The target, thiamine biosynthesis protein ThiS: MLQNRVVSGQRGNMPKTIMIRLNGEEYSTGAATLAGLISELGLEQRMIAIERNLEVVPKSQYASTPLITGDRIELVHMIGGG

The starting binder, a nanobody: QVQLVETGGGLVQAGGSLRLSCAASGSISSILAMGWFRQAPGKEREFVATIYVDAGKTYYADSVKGRFTISRDNGKNMVYLQMHSLKPEDTAIYYCAANHGVSVYNPEAFKYWGQGTQVTVSS

In silico complex, binder last:
Amino acid sequence: MLQNRVVSGQRGNMPKTIMIRLNGEEYSTGAATLAGLISELGLEQRMIAIERNLEVVPKSQYASTPLITGDRIELVHMIGGG
Amino acid sequence: QVQLVETGGGLVQAGGSLRLSCAASGSISSILAMGWFRQAPGKEREFVATIYVDAGKTYYADSVKGRFTISRDNGKNMVYLQMHSLKPEDTAIYYCAANHGVSVYNPEAFKYWGQGTQVTVSS
Repeated sequence: MLQNRVVSGQRGNMPKTIMIRLNGEEYSTGAATLAGLISELGLEQRMIAIERNLEVVPKSQYASTPLITGDRIELVHMIGGG
Repeated sequence: QVQLVETGGGLVQAGGSLRLSCAASGSISSILAMGWFRQAPGKEREFVATIYVDAGKTYYADSVKGRFTISRDNGKNMVYLQMHSLKPEDTAIYYCAANHGVSVYNPEAFKYWGQGTQVTVSS
């Protein structure tokens, strides 16, 4: 699916984007990995938990976990208190 | 708890501009996204724009793209909605909302809501 931003940034090479489901919503991302997605969302400094396609992914594996069109990502922000 | 207070609503002619402000206070460190939703009489609350507070990435409803800009004031816990080229169809109560998660569009995912500010666009 072509991003609506293409007219302002398109000069011959368009960044690759894919469509995933993020917490039940369609989300278009230019990230290739979970680490890239976390950076795109600004969550590097947050306590989070991620399931990809119903499997928990530990933080040590974010950089090596590719994103594929149609991936189901569930992301929980763990905030203080219990 | 988080409190959100909107300001800046009013009456404006079609083609005009208006800037809405949302001040967030309280336990705001847990907020990942803030956004604007609107509700016209007899209609359901609809998504307008969302910003991720740390990354600054923004999202817009198709109906407002190119006319509205969401932004934040770094360190002041303020989010703004700059509205240009206003149309009578933009007439609604505009609500500021905040979310602990990464949801962008679904109002049910936003835990905190302001009281709303009226925007009326006359033809």

The site on ThiS combined strand residues (Leu22, Glu25 to Tyr27, Leu75 to His77), helical Glu40 and Leu41, and loop residues Asn23, Gly42, Leu43, Arg46 and Ile79. The nanobody's CDR1 lay against Leu43, Arg46 and His77, while CDR2 reached Tyr27, Glu40 to Gly42 and Arg46. CDR3 touched Leu22, Asn23, Glu25, His77 and Ile79. Numbering runs sequentially along each chain, without an antibody scheme.

All structures and binding outcomes here were predicted by computer, and none was measured in an assay. Each round mutated the working design, meaning the best so far, and was compared with it.

## Round 1: A55S

A55S in CDR2 gave a predicted gain and was kept. Serine rested against the target's Leu41 as alanine had, and the binder's Val102 picked up a contact with target Leu75. The added hydroxyl had no evident partner, so the local contacts did not explain the gain.

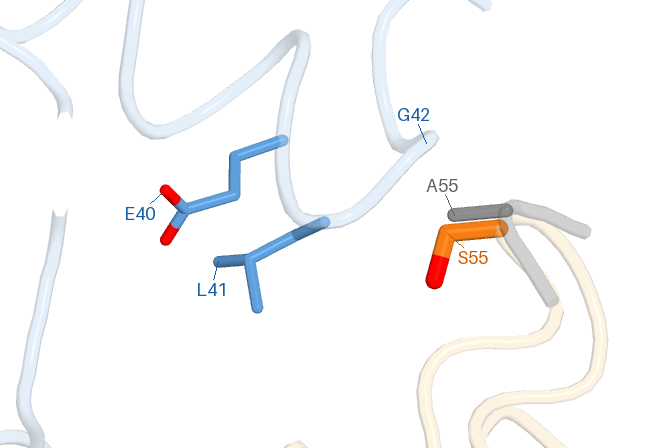
A55S near target Glu40, Leu41 and Gly42, with the old side chain gray, the new one orange and target residues blue. In every panel, a dashed line is a polar contact in that particular model; the description keeps to bonds found in a majority of the models.

## Round 2: D54T

D54T in CDR2 underperformed in silico and was dropped. Asp54 had lain against the target's Gly42 and formed a salt bridge with its Arg46. With threonine, the complex could not be modelled reliably, plausibly because a neutral side chain cannot replace that charge pair.

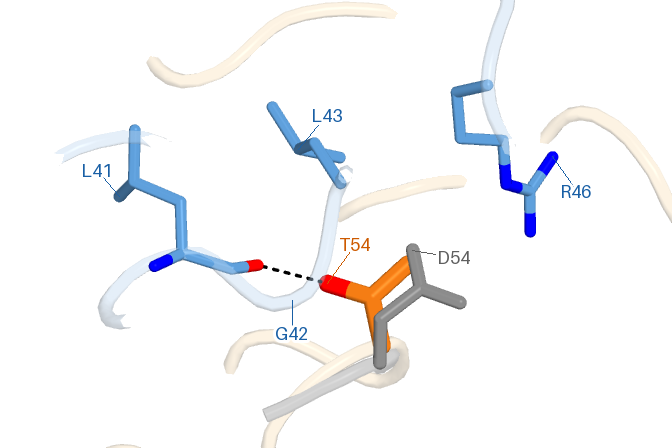
D54T beside target Leu41, Gly42, Leu43 and Arg46.

## Round 3: V104L

V104L in CDR3 brought a large predicted gain and joined the working design. The backbone hydrogen bond to target Glu25 remained, and leucine also touched target Tyr27, whose ring offers a surface for nonpolar side chains. Meanwhile, the binder's Lys57 traded its salt bridge with target Glu40 for simple packing there.

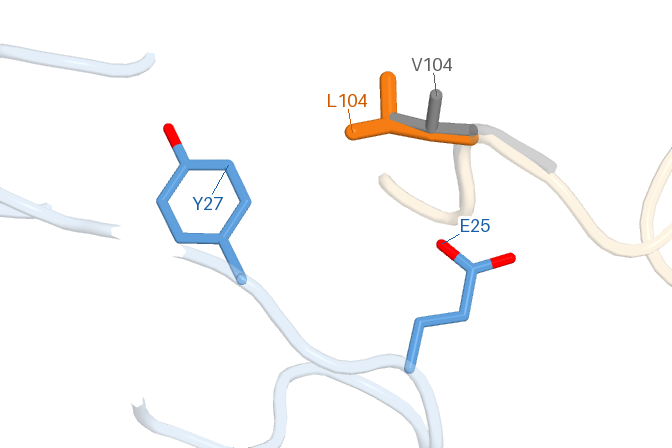
V104L with target Glu25 and Tyr27.

## Round 4: G101Q

With G101Q in CDR3, the binder outperformed the working design in silico and replaced it. Glycine had made no consistent contact, whereas glutamine lay against target Val76 and His77 and hydrogen-bonded to the His77 backbone. Its length and terminal amide probably suited this strand. Elsewhere, CDR3 added hydrogen bonds to target Asn23 and Glu26, although Val102 lost some packing.

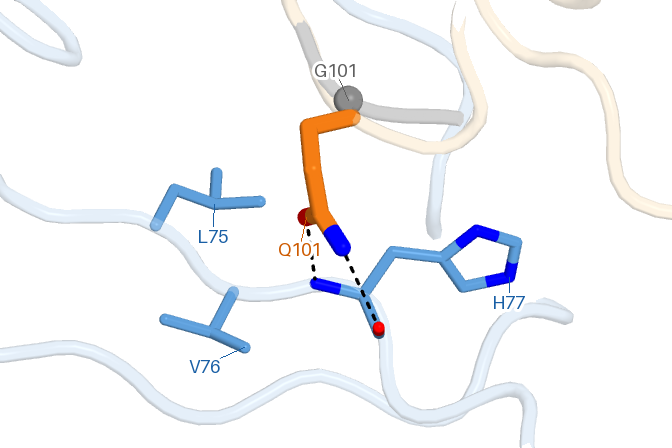
G101Q alongside target Leu75, Val76 and His77.

## Round 5: V102D

V102D in CDR3 caused a large predicted loss and was discarded. Valine had nestled against target Leu22, with its backbone hydrogen-bonded to target Asn23. The variant had no dependable binding position. Burying a carboxylate near leucine probably cost water contacts without supplying a compensating partner.

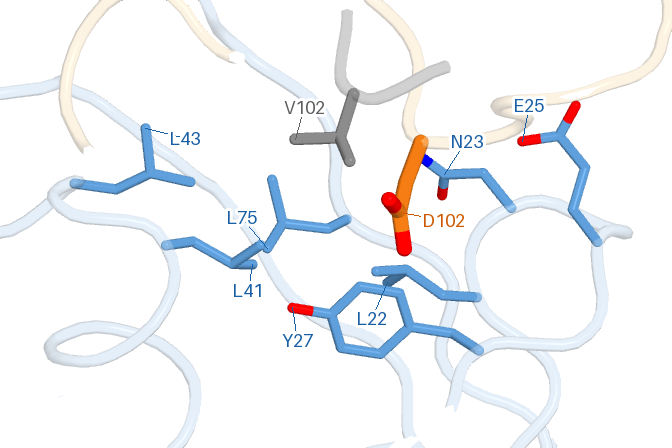
V102D laid onto the earlier pose, among target Leu22, Asn23, Leu41, Leu43 and Leu75.

## Round 6: K57Y

K57Y in CDR2 underperformed by a wide margin in silico, so lysine stayed. Lysine had touched target Glu40, and tyrosine spread across Tyr27 and Leu41 as well. However, the binder's Tyr59 lost its hydrogen bond and packing with Tyr27. The new ring may have displaced its neighbour, a reminder that one residue's broader contact can come at another's expense.

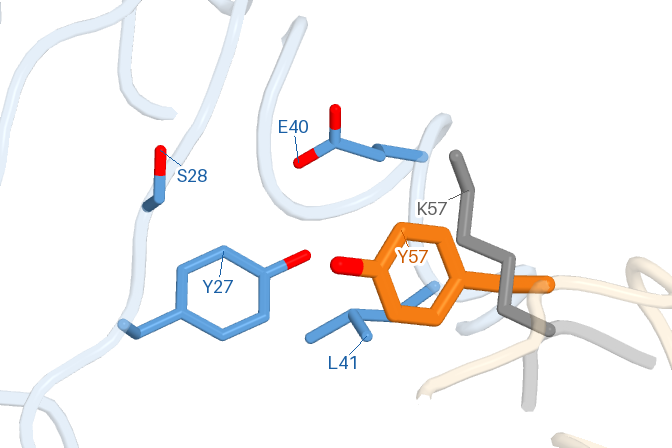
K57Y near target Tyr27, Ser28, Glu40 and Leu41.

## Round 7: L104V

Reversing the earlier CDR3 mutation with L104V produced a large predicted loss, and leucine was retained. Both residues made the backbone hydrogen bond to target Glu25, but this time it was valine that touched Tyr27. That contact alone therefore could not explain leucine's advantage. The binder's Ser30 lost its bond to target His77 and Gln101 left target Val76, hinting at wider effects on how the loops sat.

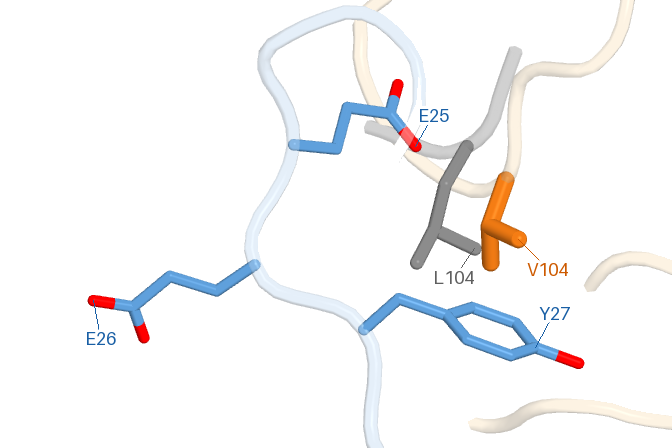
L104V beside target Glu25, Glu26 and Tyr27.

## Round 8: S55N, K57E, Y59N

Together, S55N, K57E and Y59N in CDR2 gave a large predicted loss and were set aside. The original residues had contacted target Leu41, Glu40 and Tyr27 respectively, and the variant could not be placed with confidence. Glu57 might have repelled Glu40, and Asn59 lacked a ring to lay against Tyr27, but these effects were not separated.

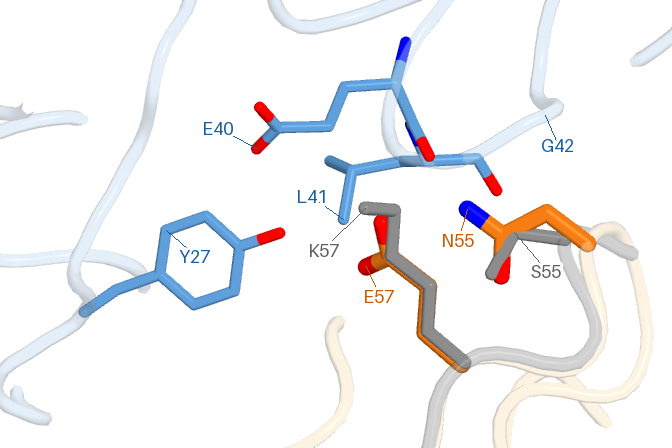
S55N and K57E laid onto the earlier pose, near target Tyr27, Glu40, Leu41 and Gly42.

## Round 9: Q101L, V102E, S103K

The CDR3 set Q101L, V102E and S103K fell far behind in silico and was not kept. Gln101 had engaged target Val76 and His77, Val102 had met Leu22 and Asn23, and Ser103 had only grazed Glu25. No trustworthy complex emerged. An acid at 102 echoed round 5, though losing the amide at 101 or adding lysine could also have mattered.

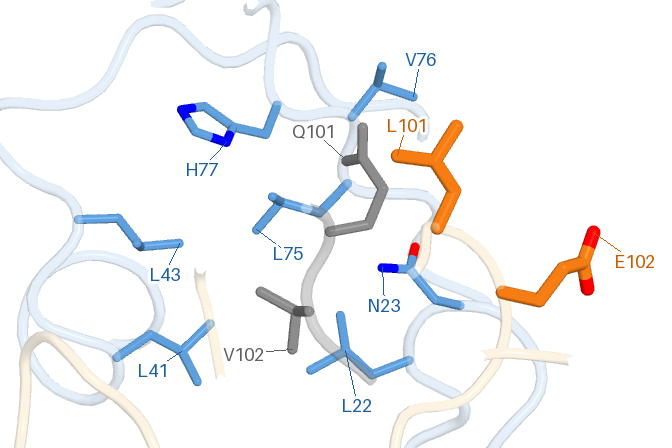
Q101L and V102E laid onto the earlier pose, near target Leu22, Asn23, Val76 and His77.

## Round 10: I31L

A large predicted loss followed I31L in CDR1, and isoleucine stayed. Ile31 had scarcely reached target Arg46, while Leu31 made a backbone hydrogen bond to it. These contacts did not account for the loss. Isoleucine's branching next to the backbone may have helped shape the loop.

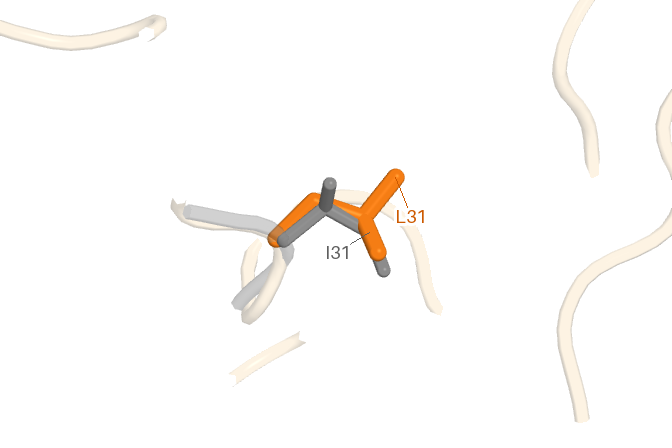
I31L, with no target residue close enough to be drawn.

## Round 11: H100Y, Q101R, N106D

Combining H100Y, Q101R and N106D in CDR3 led to a large predicted loss, leaving the working design unchanged. His100 and Gln101 had held the target's Val76, His77 and Ile79, and Asn106 had bonded through its backbone to target Glu25. The variant's placement was uncertain. Added bulk near His77 and a negative charge beside Glu25 were both plausible causes.

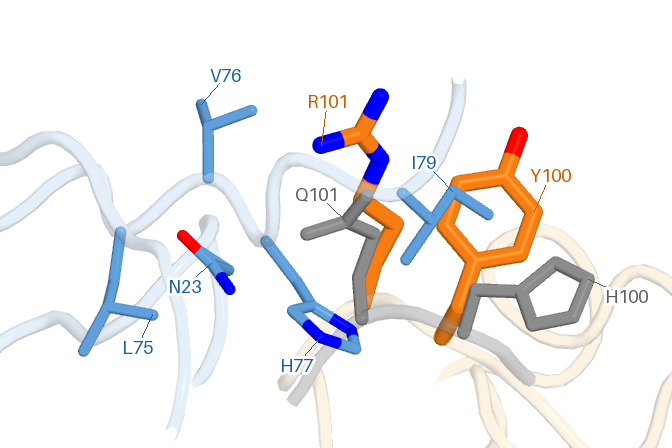
Q101R and H100Y laid onto the earlier pose, near target Val76, His77 and Ile79.

## Round 12: S29T

S29T in CDR1 left predicted binding about the same and was not adopted. Both residues hydrogen-bonded to target Arg46 through their backbone, an interaction that apparently accommodated the extra methyl group.

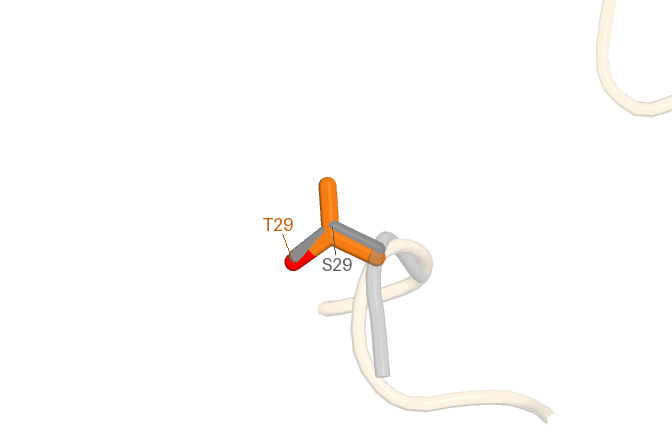
S29T, with no target residue near enough to appear.

## Round 13: L32W

L32W in CDR1 underperformed heavily in silico and was dropped. Leucine had fitted against target Leu43, Arg46 and His77. Tryptophan yielded no reliable arrangement of the two proteins, suggesting that its rigid double ring was too big for this space.

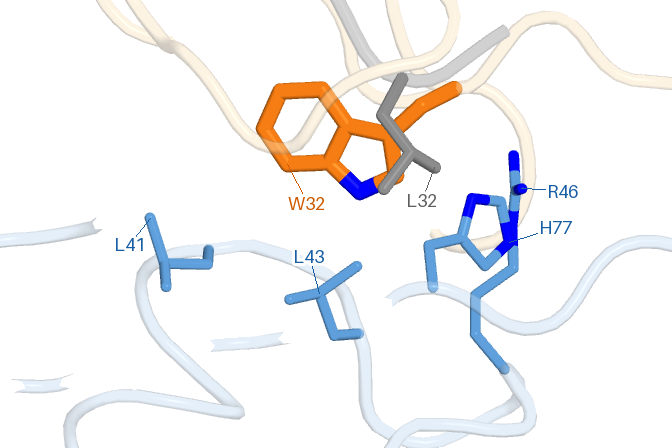
L32W among target Leu41, Leu43, Arg46 and His77.

## Round 14: L32I, D54N, L104S

L32I, D54N and L104S, one in each CDR, gave a large predicted loss and were discarded. The binder shifted on the target. Ile32 kept target Leu43 but lost Arg46 and His77. Asn54 lacked the Arg46 salt bridge and bonded instead to the backbone of target Ser39 and Glu40, while Ser104 preserved the backbone bond to Glu25. Weaker anchoring around Arg46 may have allowed the shift, although no mutation was isolated.

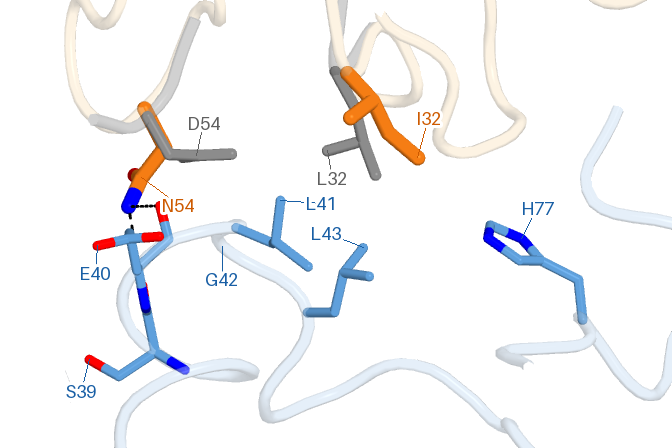
D54N and L32I, with the old binder laid onto the new pose, near target Ser39 to Leu43 and His77.

## Round 15: V53W, H100E, Y105R

V53W in CDR2, with H100E and Y105R in CDR3, strongly underperformed in silico and was not carried forward. Val53 had had no regular partner, and tryptophan merely brushed target Arg46. Glu100 retained histidine's contacts with target His77 and Ile79. Arg105 kept tyrosine's hydrogen bonds to target Glu25 and Glu26 but lost its packing on them. Binder residues 30, 54 and 55 also lost contacts, with no clear single cause.

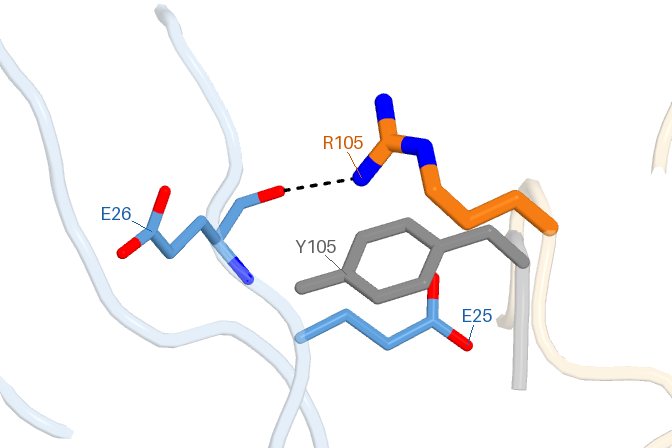
Y105R beside target Glu25 and Glu26.

## Round 16: Y52L, Y59F, Y105R

Y52L and Y59F in CDR2, with Y105R in CDR3, delivered a predicted gain, and all three entered the working design. Tyr52 had covered target Tyr27 and Leu41, whereas leucine only skimmed Leu41. Phe59 stayed against Tyr27 without tyrosine's hydrogen bond, and the binder's Lys57 and Leu104 now touched that ring too. The smaller Leu52 may have made room for them.

Arg105 behaved as in round 15, and its charge may have suited the acidic Glu25 and Glu26, though no salt bridge appeared. Its presence in both a loss and a gain showed why credit belonged to the combination.

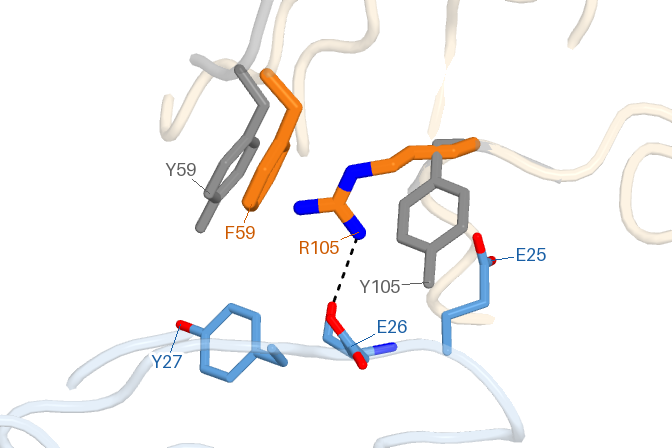
Y105R and Y59F with target Glu25, Glu26 and Tyr27.

## Round 17: S30N, L52Y, Q101W

S30N, L52Y and Q101W, spanning the three CDRs, incurred a large predicted loss and were left behind. Ser30 had contacted target His77 and Ile79, Leu52 had lightly touched Leu41, and Gln101 had engaged Val76 and His77. No convincing pose was found. Tyr52 had been tolerated in earlier designs, so crowding near His77 was the likelier, though untested, explanation.

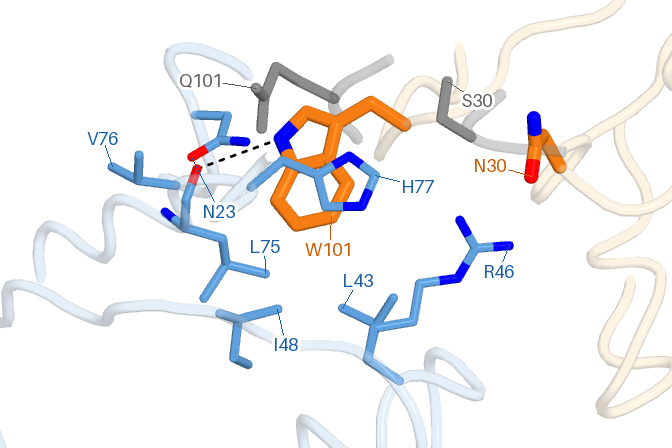
Q101W and S30N near target Arg46, Leu75, Val76 and His77.

## Round 18: D54S, V102I, L104H

D54S in CDR2, with V102I and L104H in CDR3, underperformed in silico and was not kept. Ser54 still touched target Gly42 but lost Leu43 and the Arg46 salt bridge. Ile102 kept its bond to target Asn23 and added packing against Leu22 and Leu43. His104 held on to target Glu25 but exchanged Tyr27 for a hydrogen bond to the Glu26 backbone. The lost charge pair may have outweighed the additions.

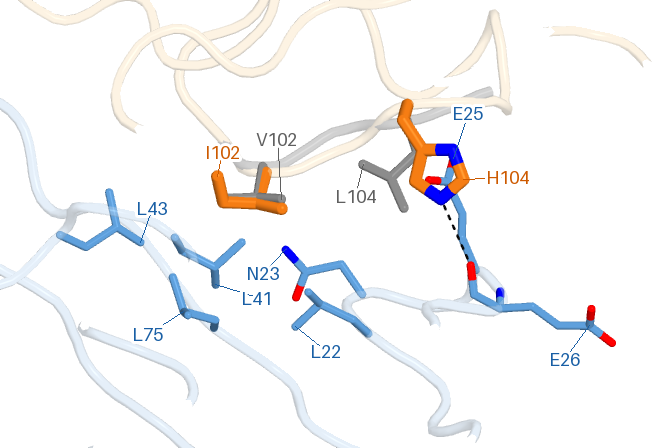
V102I and L104H near target Leu22, Asn23, Glu25, Glu26 and Leu43.

## The final design

The best design came from round 16 and carried Y52L, A55S, Y59F, G101Q, V104L and Y105R. It far outperformed the starting nanobody in silico, with a confidently predicted interface.

Its sequence: QVQLVETGGGLVQAGGSLRLSCAASGSISSILAMGWFRQAPGKEREFVATILVDSGKTFYADSVKGRFTISRDNGKNMVYLQMHSLKPEDTAIYYCAANHQVSLRNPEAFKYWGQGTQVTVSS

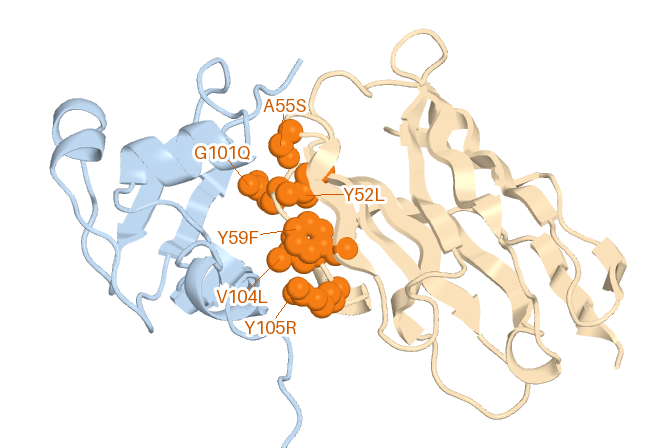
The whole final complex, with the target pale blue, the binder pale orange and the side chains that differ from the start as orange spheres.

## What ThiS wants from a binder

Around the target's Leu43, Arg46 and His77, the predictions favored Asp54 for its salt bridge and Leu32 for its moderate nonpolar bulk. Every variant that removed either did worse. Binder residues 29 and 30 added backbone hydrogen bonds, with serine or threonine acceptable at 29, and isoleucine was preferred to leucine at 31.

Along the target's Val76 to Ile79, the predictions favored His100 with Gln101, a flexible polar side chain able to reach the His77 backbone. Binder position 102 suited a small nonpolar residue. Positions 104 to 106 bonded through their backbone to target Glu25, with leucine favored over valine at 104. Near target Tyr27 and Leu41, the preferred set was Leu52, Ser55, Lys57 and Phe59, although Leu52 and Phe59, like Arg105, gained only in combination.

The predictions argued against an acid at binder position 102, a neutral residue at 54, tryptophan at 32 and tyrosine at 57.